# Shaping a minibinder against a SnoaL-like protein

The target is a SnoaL-like domain-containing protein from the leotiomyceta fungi. The site lies mostly across its beta strands, where aromatic and aliphatic side chains sit among polar and charged ones.

Target sequence: MSGLDLATSQTEWPTTPVPDAVKKFIDEFFIVMDNNTPDAGERLAADFFTPTASFTITGGTYVGTEEIKISRIAAWKVVTSRAHRYLKVYTCKEDASDLLTIGLADMGLINGKTLQGNFISRIVFEDVNAPYGELRMKLFQAWGDSGPLIRALQEGQ

Starting minibinder, 83 residues: GEEKEEKKSREQLQDIKILLKILLKQPEKLTEDDLEIILNIGKQVLDDYIKSGNDDYYDEDAFEFMQLLDKLEDEIEKKRRRR

Predicted complex (target, then binder):
Amino acid sequence: MSGLDLATSQTEWPTTPVPDAVKKFIDEFFIVMDNNTPDAGERLAADFFTPTASFTITGGTYVGTEEIKISRIAAWKVVTSRAHRYLKVYTCKEDASDLLTIGLADMGLINGKTLQGNFISRIVFEDVNAPYGELRMKLFQAWGDSGPLIRALQEGQ
Amino acid sequence: GEEKEEKKSREQLQDIKILLKILLKQPEKLTEDDLEIILNIGKQVLDDYIKSGNDDYYDEDAFEFMQLLDKLEDEIEKKRRRR
Repeated sequence: MSGLDLATSQTEWPTTPVPDAVKKFIDEFFIVMDNNTPDAGERLAADFFTPTASFTITGGTYVGTEEIKISRIAAWKVVTSRAHRYLKVYTCKEDASDLLTIGLADMGLINGKTLQGNFISRIVFEDVNAPYGELRMKLFQAWGDSGPLIRALQEGQ
Repeated sequence: GEEKEEKKSREQLQDIKILLKILLKQPEKLTEDDLEIILNIGKQVLDDYIKSGNDDYYDEDAFEFMQLLDKLEDEIEKKRRRR
């Protein structure tokens, strides 16, 4: 995957400085989130979240290491491909420790249809100044529109 | 099933409500297009909340959330007037 295909490759960043380690972290996070691999849940829990973190997506909230490990099982049941991009990132505080993001997701479905939709997310880091390998989210929350997904699945029948 | 769906929709409403309050303290950071995306997603979260059985009765959370969506609409109108 080239640098032009990464989640943040074309992101509009805020004037508040966002560390390069945070940008790399987000890119690697979405590589794990967007690829259906057997170890995805284990990588999420170990490499991206604190042991007590909250991870909220359309399917629900997963709290802590063990719940986050199993969070990807249902993620690929009806979705066959994912590509998330962050369009814009805003800071909620005077540093990059608490971010609002506005993004675009491309998804392929088991019925052969595709869709594209906006989503928003919130990211809270335990220590935003940690080195890349030590960065962890305390919180990840995402909100998107499940309606178009449900309608696309129904129409393809 | 039904109790799980109500709990999920309530959690989504509460989570995004906190985010909206933060954003509305400094709405000038957001463009008209950003606000429209946020508003559309917020409306979908509210619709899910109502459909999950939290309809027709005033609860404080739904009322407060609707007021936040109204403020988002006001901010969009302000940006439109300046164009």

The binder meets this surface with two helices and the loop between them. Helix 1 lies against target L100, I120 and W143, the loop touches target Y90, and helix 2 runs from target K88 past I102 to F119 and W143.

All structures and outcomes here come from a prediction model's assessment of the interface, and none is measured. Each design is made from the best one so far, called the parent.

## 1. What does L23F do near the end of helix 1?

Result: Predicted binding is improved, and this design becomes the parent.

The binder's leucine touches only target L100. Phenylalanine keeps that contact and also reaches target Y90, I102 and I120, while binder L19 gains contact with target I120 and S121. The broad ring probably fills a hydrophobic space that leucine leaves partly empty.

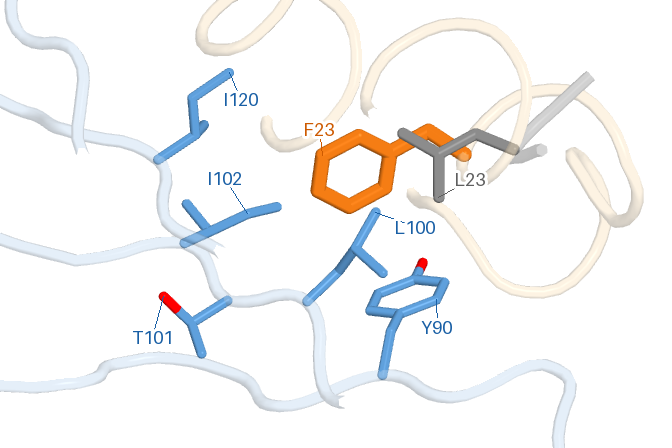
L23F among target Y90, L100, I102 and I120, with the old side chain gray, the new one orange and target residues blue. Dashes in these pictures mark polar contacts in a single prediction; the text follows the consensus of the predictions, so the two can differ.

## 2. How does helix 1 take K8R/L19Q/I22V/F23Y?

Result: The design scores far below the parent and is dropped.

Arginine at binder position 8 loses lysine's hydrogen bond to the target G59 backbone, and Q19 loses target I120 and S121. Binder Y23 hydrogen bonds to the target T101 backbone but leaves I102 and I120, while V22 keeps target L100 and adds C92. Placing polar glutamine on a hydrophobic patch is a plausible cost, though no mutation is isolated here.

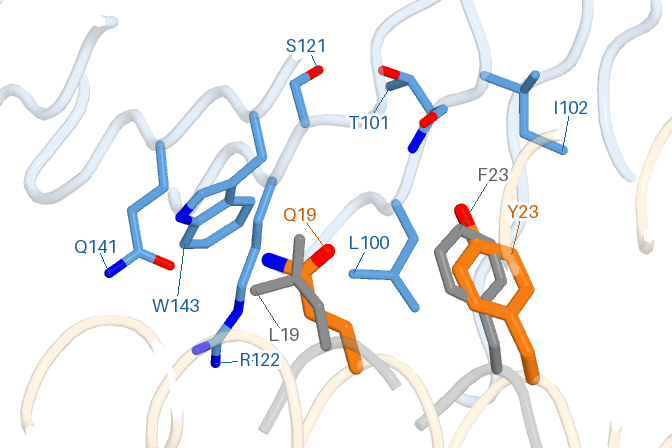
L19Q and F23Y with target L100, T101, I102, R122 and W143.

## 3. What follows from I41D in helix 2?

Result: Predicted binding is greatly reduced, so the parent keeps I41.

The isoleucine nestles against target F119, I120, W143 and G144. With aspartate, the binder adopts a different pose, in which D41 forms a salt bridge with target K88 and a hydrogen bond with Y90. Burying a charge is costly, and these new polar contacts apparently cannot make up for the lost hydrophobic fit.

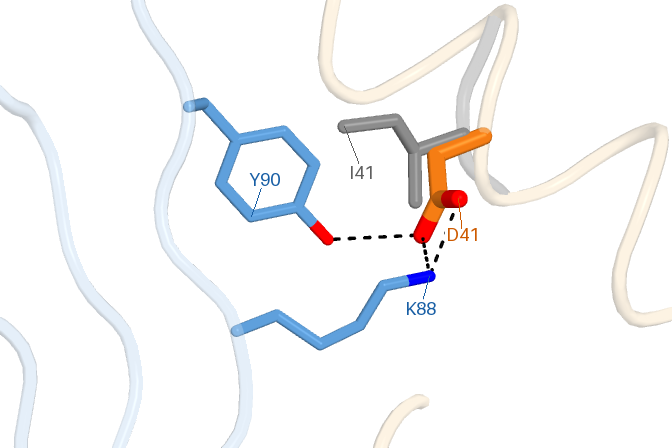
I41D with target K88 and Y90, the parent overlaid on the variant's pose.

## 4. Does side-chain branching matter in I16L?

Result: Predicted binding is essentially unchanged, and the parent stays.

In helix 1, binder I16 touches target I120 and W143, whereas leucine reaches only W143. Binder L19 also loses target I120 and S121, while the F23 backbone gains a hydrogen bond to target Y90. Either hydrophobic shape seems adequate.

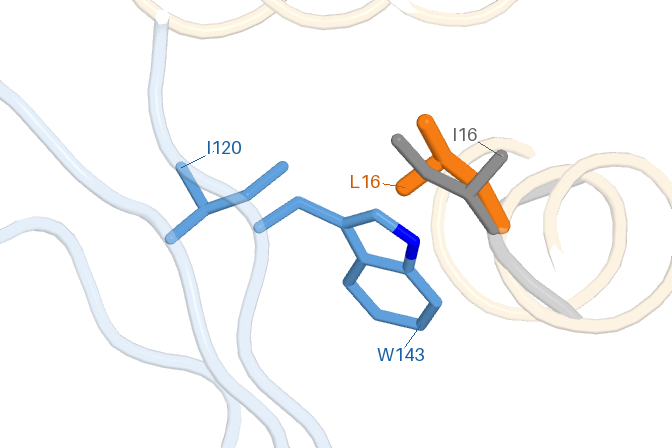
I16L beside target I120 and W143.

## 5. What happens when I22A shortens a side chain?

Result: The design scores about level with the parent and is not kept.

Alanine still touches target L100, as isoleucine does. Binder K25 and Q26 lose contact with target C92, and L19 with target L100, at no evident cost. Bulk at this helix 1 position appears optional.

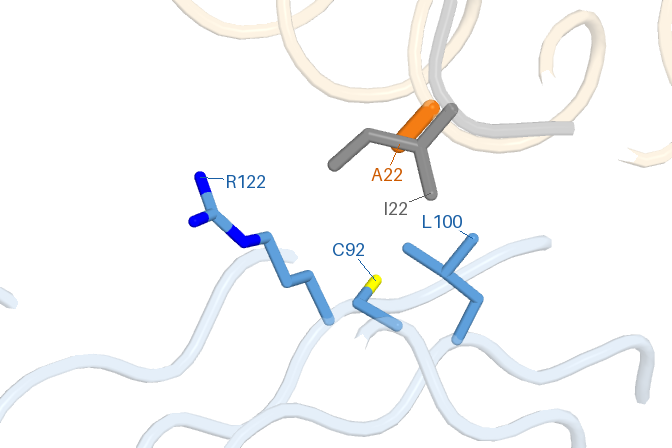
I22A near target C92, L100 and R122.

## 6. What comes of removing a hydroxyl with Y49F?

Result: The mutation is computed to be neutral, and Y49 stays.

Neither ring at this helix 2 position makes lasting contact with the target, so the hydroxyl presumably has no interface role to lose.

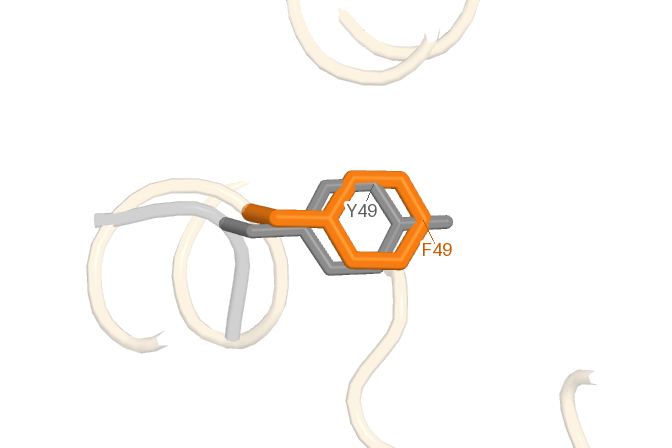
Y49F, with no target residue near enough to draw.

## 7. How does the shorter amide of Q44N fare?

Result: By the model, the design is about as likely to bind as the parent, which stands.

Binder Q44, in helix 2, only grazes target D145, S146 and G147. Asparagine makes a hydrogen bond to D145. Such a bond may bring little net gain because both partners could otherwise bond to water.

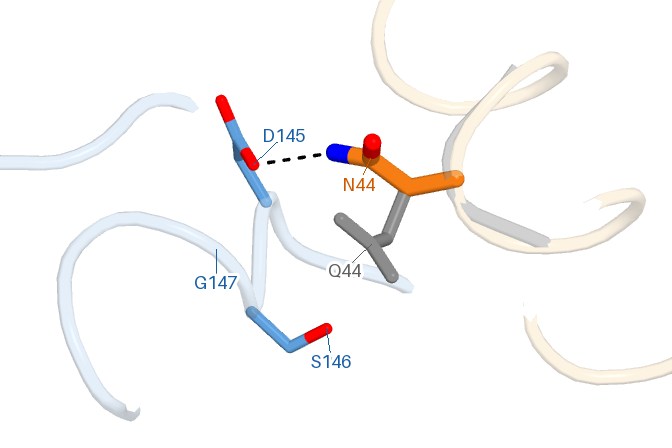
Q44N beside target D145, S146 and G147.

## 8. What does K29S do in the loop?

Result: Predicted binding is about the same, so K29 remains.

Both lysine and serine touch target Y90 and hydrogen bond to target K88 through the binder backbone. That bond needs no particular side chain, which may explain the tolerance.

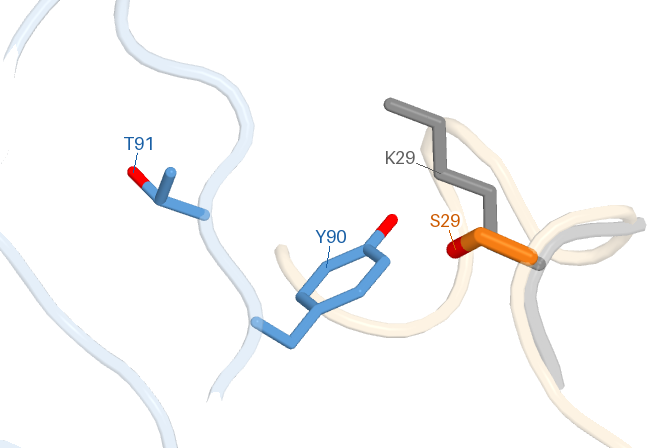
K29S near target Y90 and T91.

## 9. What is the combined effect of D15E/I16M/L19M/I37V?

Result: The combination scores roughly even with the parent and is set aside.

Both methionines keep their predecessors' contacts, including target I120 and W143, and V37 still meets target I102 and N118. Binder E15 adds a hydrogen bond to target Q141, while F23 loses target I120. Each mutation preserves chemical character, which likely keeps the interface working much as before.

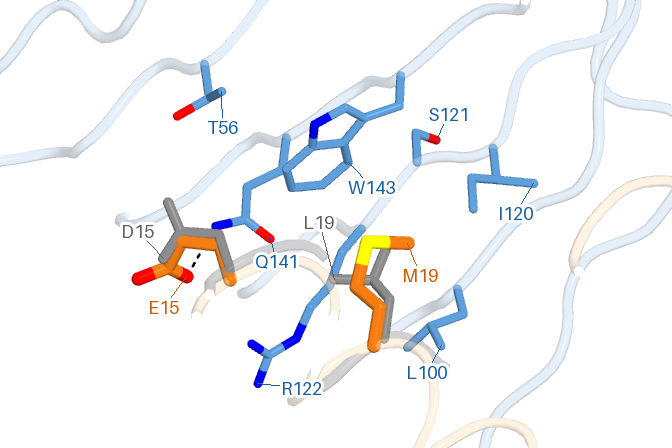
L19M and D15E with target L100, I120, R122, Q141 and W143.

## 10. Where does D15V/I22S/L30D/I41W lead?

Result: This design is expected to be a much weaker binder and is discarded.

The model cannot place it reliably, so there are no new contacts to read. In the parent, binder D15 touches target Q141 and W143, I22 touches L100, and L30 touches Y90. Tryptophan may be too large for the space I41 occupies beside target F119 and W143, and S22 and D30 remove hydrophobic surface. Their separate effects are unknown.

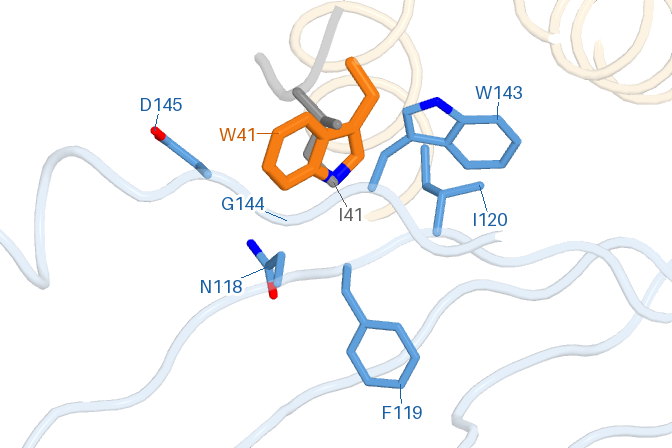
I41W with target F119, I120, W143 and G144.

## 11. How does E6K/L19V/Q26I/D48E compare?

Result: The combination is computed to be favorable and becomes the new parent.

Binder V19 keeps target L100, R122 and W143 but gives up I120 and S121. In the loop, I26 lies against target Y90, where glutamine touched C92. Position 6 still has no stable contact, and position 48 still only brushes target S146.

Unmutated binder Q44 also gains hydrogen bonds to the backbone of target G144 and S146. A hydrophobic partner for the Y90 ring could help, as could a subtle shift in fit, but no single mutation can take the credit.

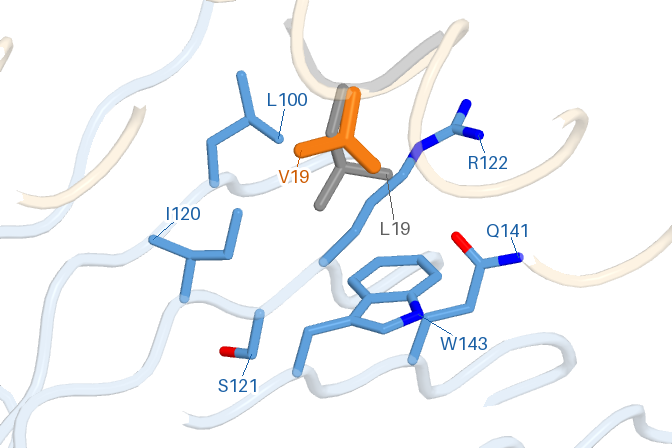
L19V among target L100, I120, S121, R122 and W143.

## 12. What does D15S/I22V/F23Y/L30V do to this parent?

Result: Predicted binding holds about steady, and the mutations are not carried forward.

Binder S15 keeps target W143 and hydrogen bonds to Q141, while V22 and V30 retain the old contacts. Y23 again loses target I102 and I120, though new hydrogen bonds join the binder T31 backbone to target Y90 and binder N40 to target D145.

I22V and F23Y also appear in design 2. Their tolerance here points toward L19Q or K8R as the trouble there, although the backgrounds differ.

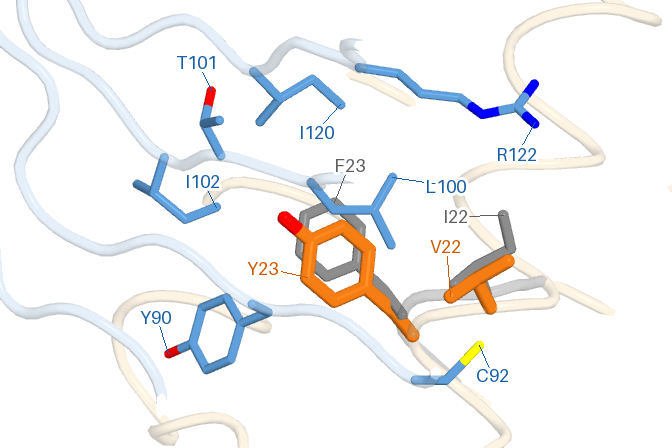
F23Y and I22V with target Y90, C92, L100, I102 and I120.

## 13. What happens when Q44A removes the amide?

Result: The design scores about the same as the parent, which keeps Q44.

The glutamine hydrogen bonds to the backbone of target G144, S146 and G147, and to the S146 side chain. Alanine loses all of this and simply touches target D145. The network therefore seems to contribute little, making it a doubtful explanation for the gain in design 11.

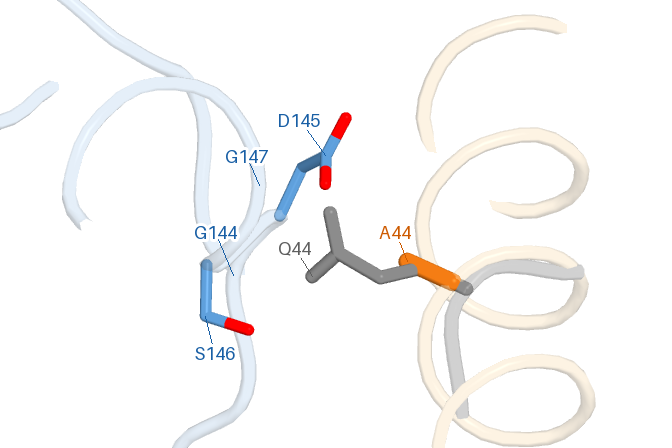
Q44A beside target G144, D145, S146 and G147.

## 14. How do the helices respond to I16L/I37Y/I41N/Q44N?

Result: By the model, this design is far less likely to bind, and it is rejected.

No dependable pose emerges. I16L and Q44N are each neutral in the earlier parent, so suspicion falls on the other mutations. Tyrosine may crowd target I102 and N118, where binder I37 sits, and N41 would bring a polar amide to target F119, I120 and W143. The latter reading agrees with I41D.

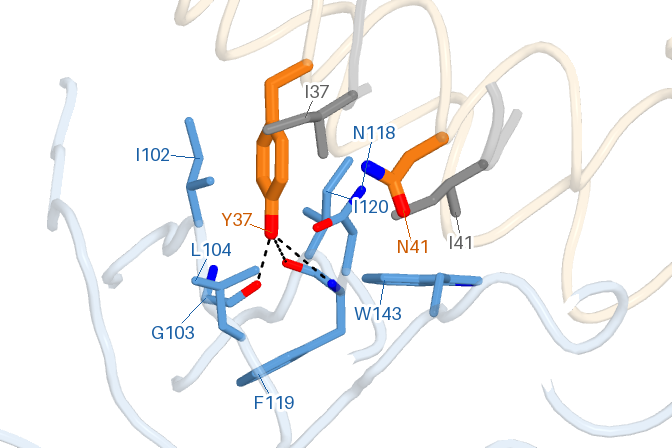
I41N and I37Y with target I102, N118, F119, I120 and W143.

## 15. What does I16L/I22L/I26A/Q44S change?

Result: Predicted binding is effectively unchanged, and the parent is retained.

Binder L16 loses target I120, L22 adds target R122, and S44 trades glutamine's hydrogen bonds for one to target D145. A26 no longer reaches target Y90. That loop contact thus looks dispensable, unless the other mutations compensate for it.

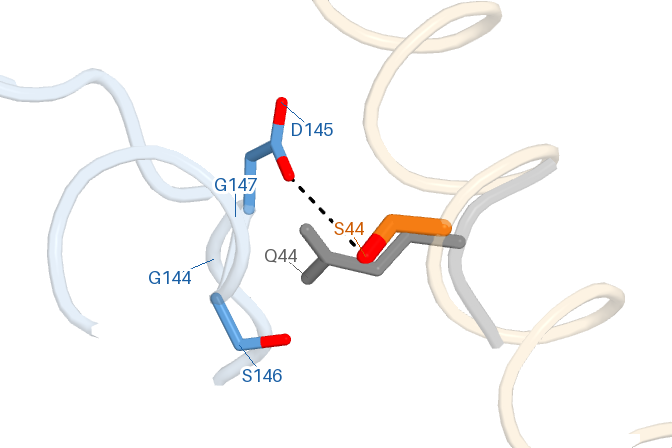
Q44S near target G144, D145, S146 and G147.

## 16. What does I22L do alone?

Result: It is computed to make no real difference, so I22 stays.

Leucine keeps target C92 and L100 and extends to R122. Together with I22A, this suggests that the position is fairly indifferent to the size of a nonpolar side chain.

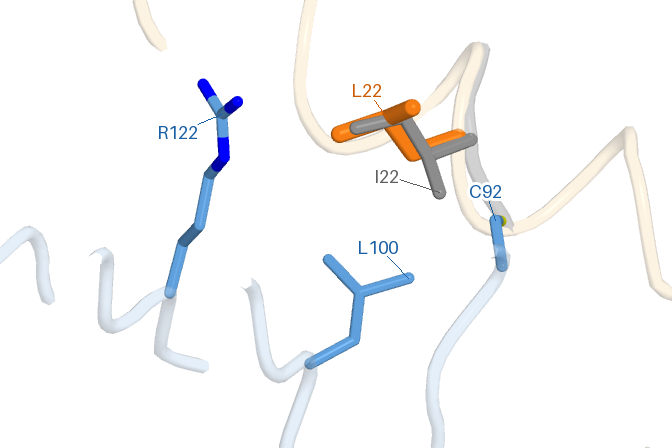
I22L beside target C92, L100 and R122.

## The resulting binder

The best design is number 11, which scores far above the start and carries E6K/L19V/L23F/Q26I/D48E. The model is confident in its interface.

Final sequence: GEEKEKKKSREQLQDIKIVLKIFLKIPEKLTEDDLEIILNIGKQVLDEYIKSGNDDYYDEDAFEFMQLLDKLEDEIEKKRRRR

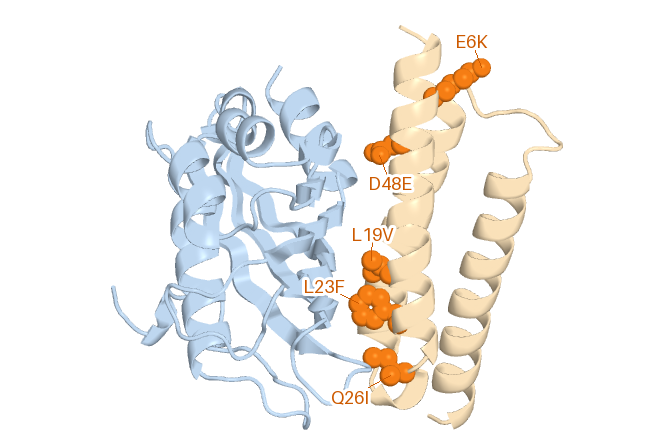
The final complex, with the target pale blue, the binder pale orange and side chains that differ from the start as orange spheres.

## What this target wants

The predictions favor a hydrophobic binder face covering target Y90, L100, I102, I120 and W143. The clearest evidence is for phenylalanine over leucine at binder position 23, with tyrosine tolerated in one combination, and for isoleucine at 41. Around them, nonpolar side chains fit: isoleucine, leucine or methionine at 16, valine, leucine or methionine at 19, and isoleucine or valine at 37.

Binder Q12 hydrogen bonds to target W143, and binder D34 pairs with target K88 and Y90, though neither is tested by mutation. Binder positions 22, 29, 44 and 49 accept the single mutations tried, and extra hydrogen bonds at 44 bring no clear predicted gain.

Above all, the predictions argue against aspartate at binder position 41. With less certainty, since these appear only in combinations, they also disfavor asparagine or tryptophan at 41, glutamine at 19 and tyrosine at 37.